# Substitutions in a minibinder against a bacterial DUF3806 protein

The target was a bacterial DUF3806 domain-containing protein.

Target sequence: MEQKVEELSSEDIARVEAQRKWVREHYPPESEEKYRTLDGKLMLLDAILKNKWIERNETLKLQCLGITFGDALAQKLDLKWVAVEDEYGRDPALKVEGTSIVTFPLTSISKRIENGEEVDVFKLFENACAKINELKQQLA

Starting minibinder: NVTDAEFEALFYKILANPSDSPEYERAFDRFVSAIDRNPGFVALFHELLEEAGPTDATEQLLGRFKSHRHKNDPV

Predicted starting complex, target first:
Amino acid sequence: MEQKVEELSSEDIARVEAQRKWVREHYPPESEEKYRTLDGKLMLLDAILKNKWIERNETLKLQCLGITFGDALAQKLDLKWVAVEDEYGRDPALKVEGTSIVTFPLTSISKRIENGEEVDVFKLFENACAKINELKQQLA
Amino acid sequence: NVTDAEFEALFYKILANPSDSPEYERAFDRFVSAIDRNPGFVALFHELLEEAGPTDATEQLLGRFKSHRHKNDPV
Repeated sequence: MEQKVEELSSEDIARVEAQRKWVREHYPPESEEKYRTLDGKLMLLDAILKNKWIERNETLKLQCLGITFGDALAQKLDLKWVAVEDEYGRDPALKVEGTSIVTFPLTSISKRIENGEEVDVFKLFENACAKINELKQQLA
Repeated sequence: NVTDAEFEALFYKILANPSDSPEYERAFDRFVSAIDRNPGFVALFHELLEEAGPTDATEQLLGRFKSHRHKNDPV
């Protein structure tokens, strides 16, 4: 089965929104404007990890962090959320419009924590941006 | 005999249905029959079952399945 890249379905959108909400509600209501900023998203992710509010084996909660991490990437690099379906399943992904570049921030944090790595969200974000830009330059 | 996409769907069927329902039982039986598609998952699931009930073990394994699926993604 070839990889299929398409717009998010209504079910995809609902699932992604639930994951965003789970992360966002760790900020108090008065911080809603802060959450909308790039730095506010990254600071929230960092705080959640540092305060150990998610156990290492709670992989699906770590993947909620991945959605917000992806939102920060999309905000910084002007990426679009899409659905990617292949023989391995269907997941939300980020796409560079006009290219074949697709990446999966959903599991960016969870796969590293499961692999025993410590995650510095700010460093991870810088490295992700650099990697996406590198892929874009290879196409140029 | 199930694809990875069909295997993923079994996770959702198990998690969406009551543990005493026919839907849960059928999905779980098929899940157990197919779990060796990823060689490390059998041992991991067994460990999770010893620490938690079947539903919690299935949920945790779903997360691991997705992480494994994208392990080579550079982001």

All structures and binding outcomes here were predicted by computation, and none came from an assay.

## 1. S67Y

Binder S67, in helix 4, hydrogen-bonded to target Q63, S110 and E114 and lay against K111. Predicted binding by the S67Y mutant surpassed that of the starting design, making it the baseline. Tyrosine kept only the K111 contact, while binder I35 and V42 reached target Y88. The local contacts did not readily explain the gain.

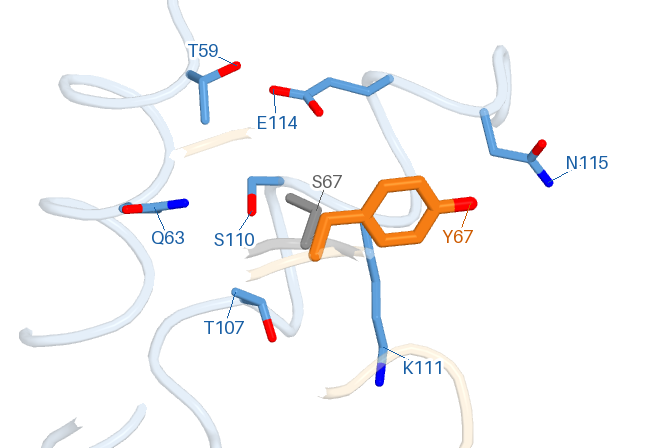
S67Y near target Q63, S110, K111 and E114, with the old side chain gray, the new one orange and target residues blue. Throughout, dashed lines are the polar contacts of just the one model drawn; only those that persist from model to model count as bonds in the text.

## 2. Y67P

Binder Y67 rested against target K111. Y67P made predicted binding far weaker, and the mutant could not be placed reliably on the target. Proline lacks a backbone NH and probably disrupted helix 4.

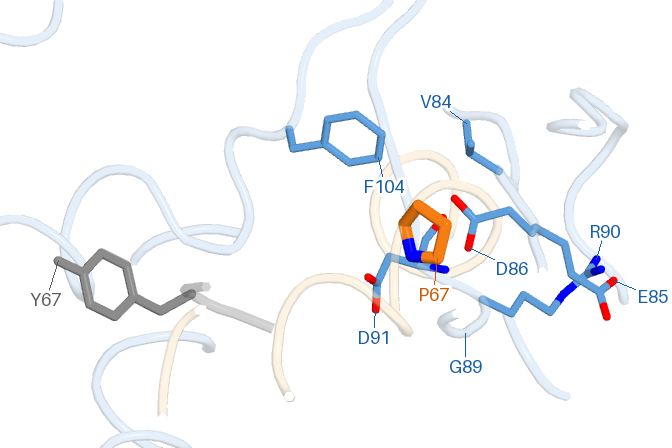
Y67P, overlaid on the baseline's pose, with target D86, R90, D91 and F104.

## 3. K66S + R69K

In helix 4, binder K66 formed a salt bridge with target D91, while R69 bridged to D86 and D91 and touched Y88 and G89. Modeling suggested that the double mutant retained its affinity, and the baseline stayed. S66 only grazed target Q63 and T107, but K69 still met Y88 and paired with D91, which may have sufficed.

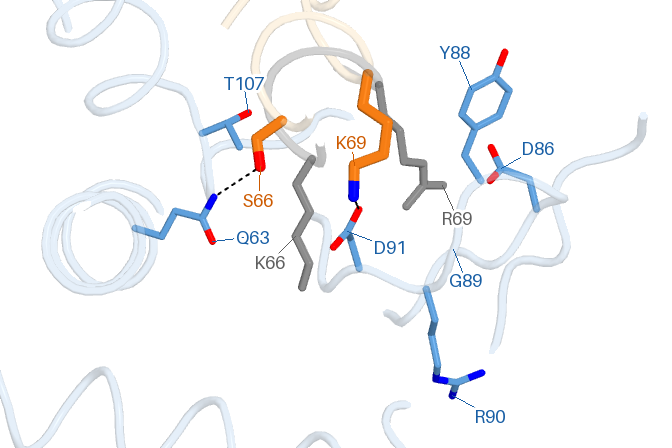
K66S + R69K near target D86, Y88 and D91.

## 4. H46F + E59A

Binder H46, in helix 3, brushed target E87 and Y88, and E59, in helix 4, leaned on target L60. Predicted binding by this mutant exceeded that of the baseline, so both substitutions were carried forward. F46 settled against Y88, while A59 scarcely reached L60. Aromatic packing was a plausible cause, though neither substitution was tried alone.

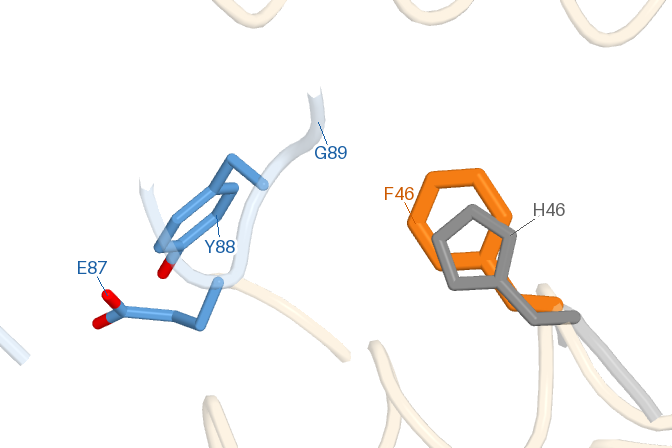
H46F beside target E87, Y88 and G89.

## 5. D4E

Binder D4, in helix 1, had no persistent contact with the target in the baseline. D4E made no appreciable difference to computed binding and was not kept. Glutamate also stayed clear of the target, so its extra length presumably had nothing to act on.

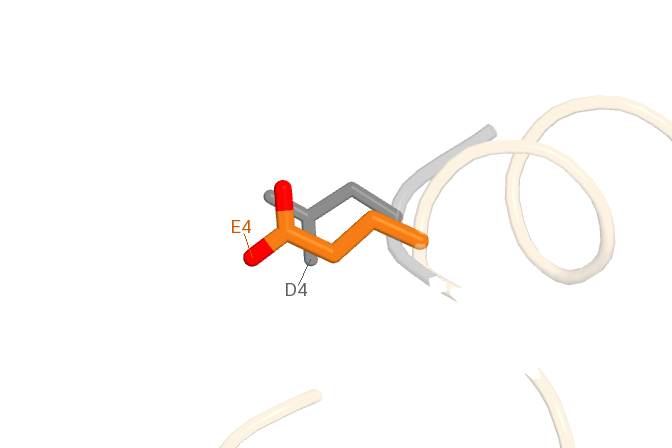
D4E, with no target residue near enough to draw.

## 6. R64Q

Binder R64, in helix 4, formed a salt bridge with target E114. Modeling suggested that, upon R64Q, the binder lost affinity. Glutamine hydrogen-bonded to target T59 and E114, but these neutral interactions apparently could not replace the charge pair.

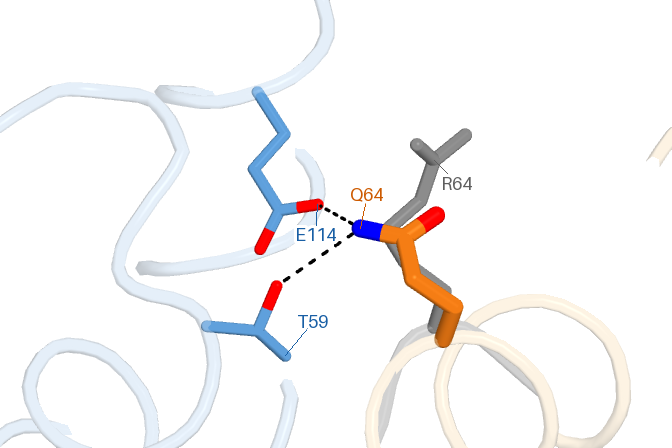
R64Q near target T59 and E114.

## 7. I35E + F65L

Binder I35, in helix 2, lightly touched target Y88, and F65, in helix 4, packed against it. Predicted binding by the double mutant trailed that of the baseline. E35 reached Y88, but L65 fell out of contact, and binder R69 lost its links to target D86 and G89. Either substitution could have loosened the grip on this loop.

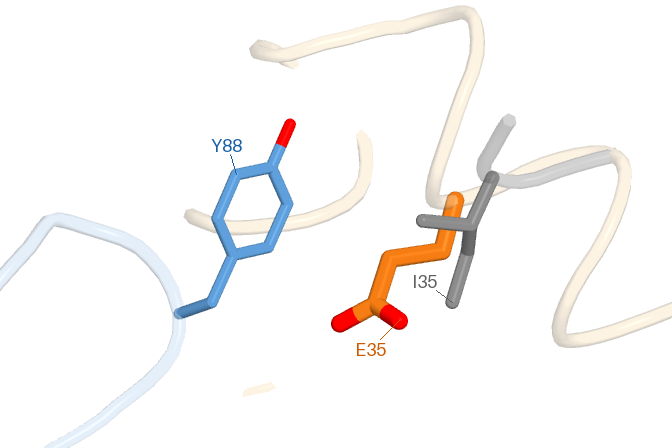
I35E beside target Y88.

## 8. Y67F

Binder Y67 offered a ring and a hydroxyl beside target K111. Y67F left predicted binding about the same, and tyrosine was retained. Phenylalanine made the same K111 contact, suggesting that the tyrosine hydroxyl contributed little.

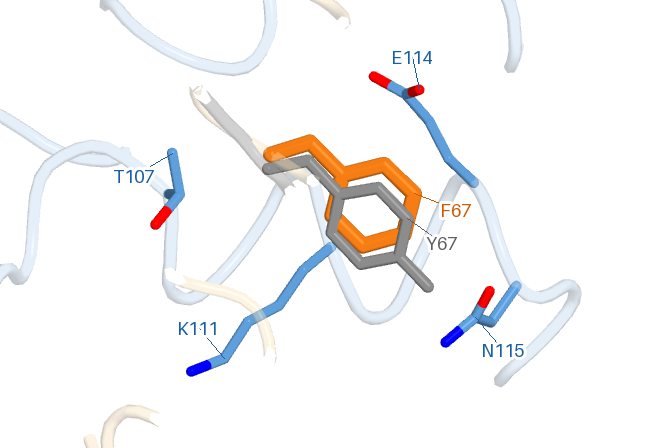
Y67F near target T107, K111 and E114.

## 9. K66R + D73Q

Binder K66 paired with target D91. D73, in the C-terminal loop, nestled against target T103 and F104, hydrogen-bonding to T103, to the F104 backbone and, through its own backbone, to K111. Modeling suggested a large loss of affinity, with no trustworthy binding position. Since arginine preserved the charge at 66, D73Q was the likelier cause, but the pair could not establish that.

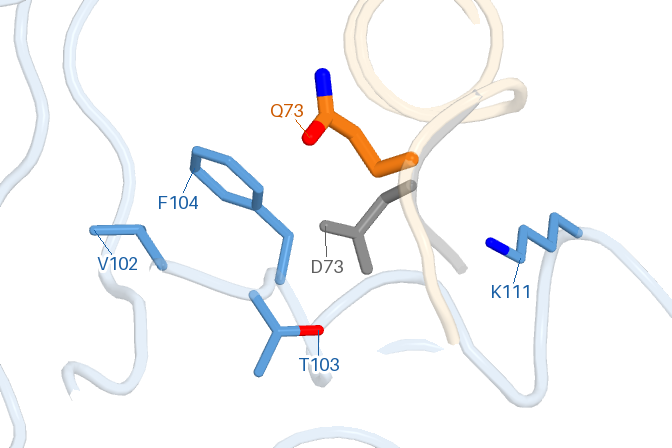
D73Q near target T103, F104 and K111.

## 10. D73N

This mutant altered only binder D73, the aspartate held by target T103, F104 and K111. Its predicted binding fell far below that of the baseline. Asparagine, similar in size but neutral, kept most contacts yet lost the T103 hydrogen bond. The site probably needed a carboxylate, both to accept hydrogen bonds and to complement nearby K111.

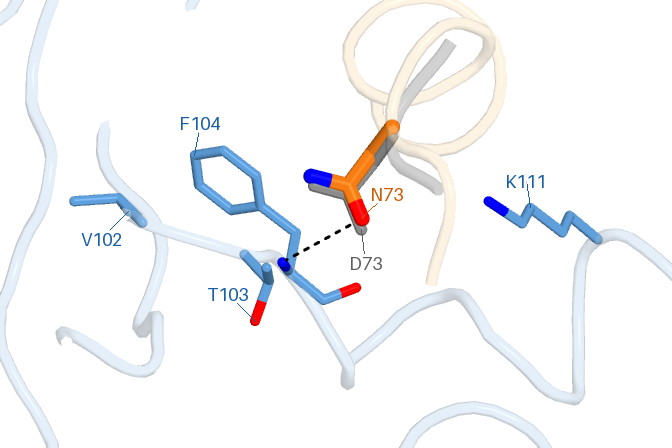
D73N near target V102, T103, F104 and K111.

## 11. V75H

The binder's last residue, V75, sat among target T103, P105, A128 and I132, with its backbone hydrogen-bonded to K111 and R112. V75H made computed binding much weaker and left the binder's placement uncertain. Histidine was likely too bulky and polar for this largely nonpolar pocket.

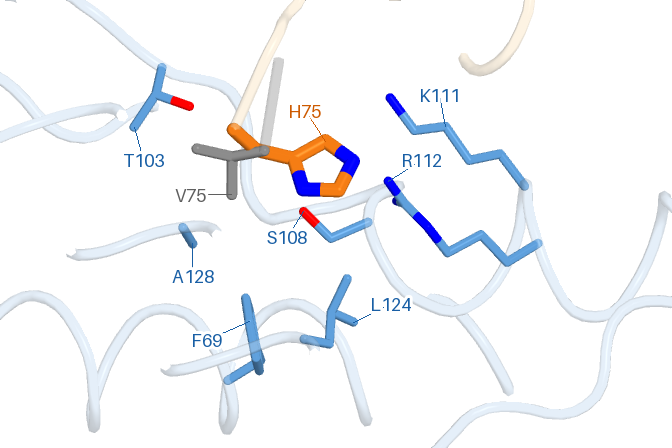
V75H near target F69, T103, R112, L124 and A128.

## 12. R69M

Binder R69 formed salt bridges with target D86 and D91, lay along Y88 and G89, and hydrogen-bonded to the G89 backbone. Modeling suggested that, upon R69M, affinity dropped sharply. Methionine kept only the Y88 contact. A long, neutral side chain apparently could not satisfy this acidic patch.

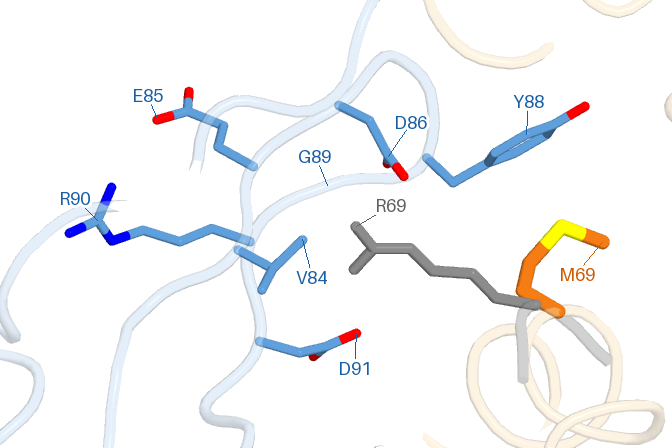
R69M near target D86, Y88, G89 and D91.

## 13. R69E

Here the charge of binder R69, the partner of target D86 and D91, was reversed. Predicted binding by the R69E mutant lagged behind that of the baseline. Glutamate still touched target Y88 but faced both aspartates, where repulsion would be expected. The contacts did not explain why this cost less than methionine had.

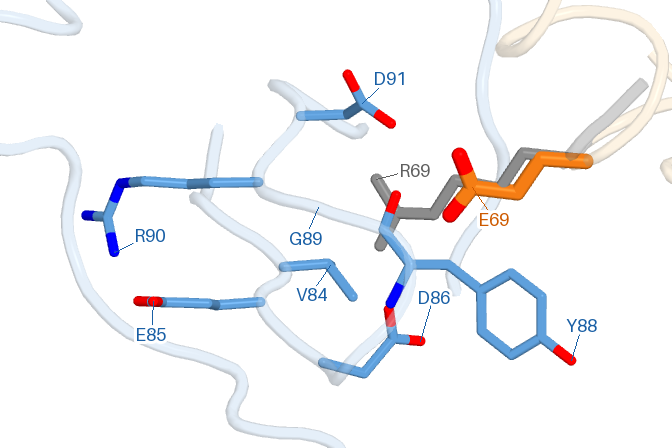
R69E near target D86, Y88 and D91.

## 14. F46T

Binder F46 lay against target Y88. F46T made predicted binding weaker. Threonine made no lasting contact, and although binder I35, D36 and P39 gained contacts with the same target loop, S19 and D20 let go of target N57. Position 46 seemed to need a larger side chain to reach Y88.

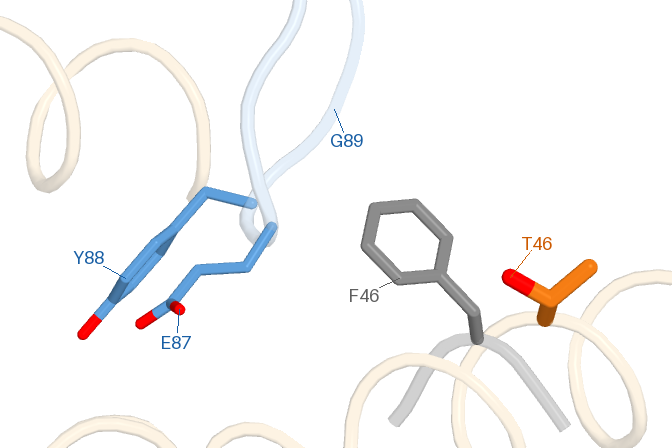
F46T beside target E87, Y88 and G89.

## 15. R64K

Binder R64 supplied the positive partner for target E114. Modeling suggested that, upon R64K, the binder retained its affinity, and the baseline was unchanged. Lysine preserved the salt bridge. Together with R64Q, this implied that charge mattered more here than arginine's particular shape.

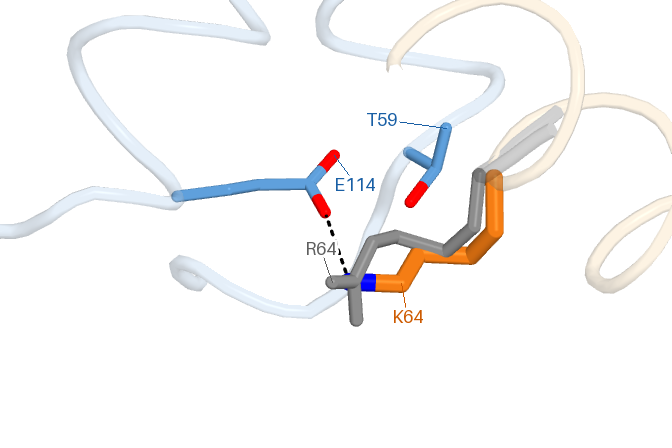
R64K near target T59 and E114.

## 16. Y67T

Binder Y67 touched only target K111. Predicted binding by the Y67T mutant far surpassed that of the baseline, which it replaced. Threonine restored the original serine's hydrogen bonds to target Q63, S110 and E114, and packed against both K111 and E114. Its hydroxyl and methyl group probably combined the bonding of serine with some of the packing the rings had offered.

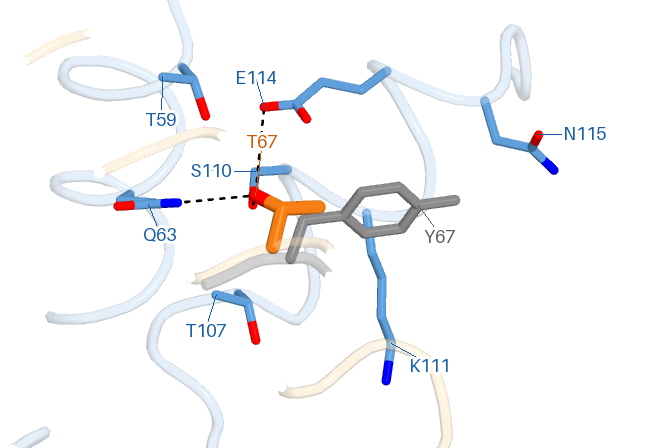
Y67T near target Q63, S110, K111 and E114.

## 17. K66E

Binder K66 lay against target D91 in a salt bridge. K66E weakened computed binding. Glutamate paired with target R15 but put a negative charge beside D91, and binder T67 lost its hydrogen bonds to target Q63 and E114. Because serine had been tolerated here alongside R69K, repulsion likely mattered more than the missing bridge.

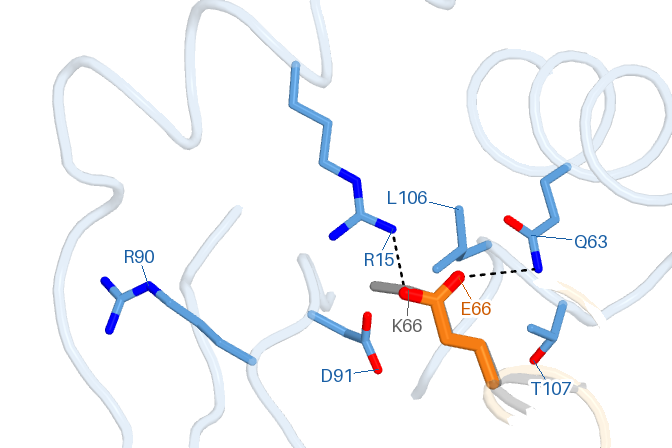
K66E near target R15, Q63 and D91.

## 18. V42Y + V75I

Binder V42, in helix 3, touched target Y88, and V75 occupied the pocket lined by target T103, P105, A128 and I132. Modeling suggested that the double mutant lost affinity, so it was not kept. Y42 still met Y88, but binder F65 no longer did, and I75 traded target I132 for K131. Crowding at either site could have been responsible.

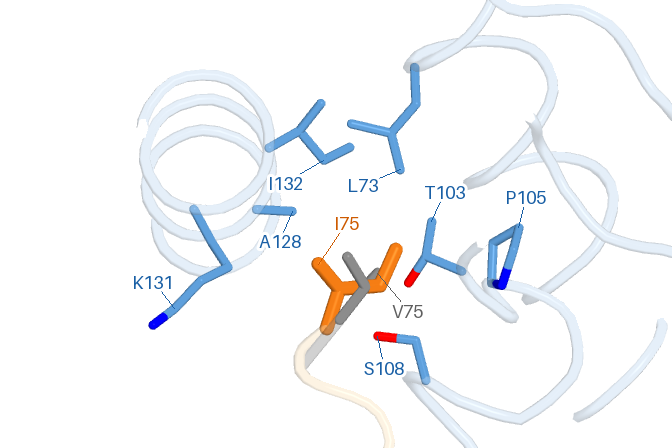
V75I near target T103, P105, A128, K131 and I132.

## What the predictions favored

The best design was mutant 16, carrying H46F + E59A + S67T relative to the start. It was predicted to bind far better than the starting design, with a confidently modeled interface.

Final sequence: NVTDAEFEALFYKILANPSDSPEYERAFDRFVSAIDRNPGFVALFFELLEEAGPTDATAQLLGRFKTHRHKNDPV

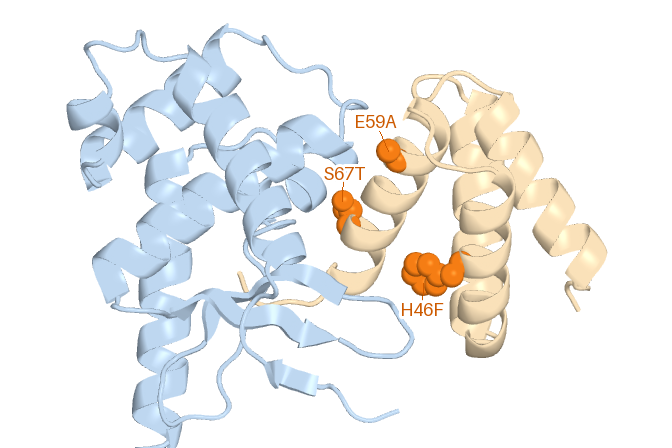
The final complex, with the target pale blue, the binder pale orange and side chains that differ from the start as orange spheres.

The predictions favored a binder that engaged the target through helix 4 and the C-terminal tail. On the helix, threonine suited position 67 best, supplying hydrogen bonds and packing among target Q63, S110, K111 and E114. Positive charges were preferred at binder 64, facing target E114, and at 69, facing D86 and D91. Lysine could serve at 64, and at 69 when paired with K66S. Binder H70, never varied, also engaged target D91, F104 and T107.

In the tail, the models favored aspartate at 73, against target T103 and F104, and compact, nonpolar valine at 75. Around target Y88, they favored phenylalanine at binder 46 and, less certainly, keeping V42 and F65.

The choices to avoid, by these predictions, were proline at 67, acidic residues at 66 or 69, loss of charge at 64, 69 or 73, a small polar residue at 46, and a bulky polar one at 75.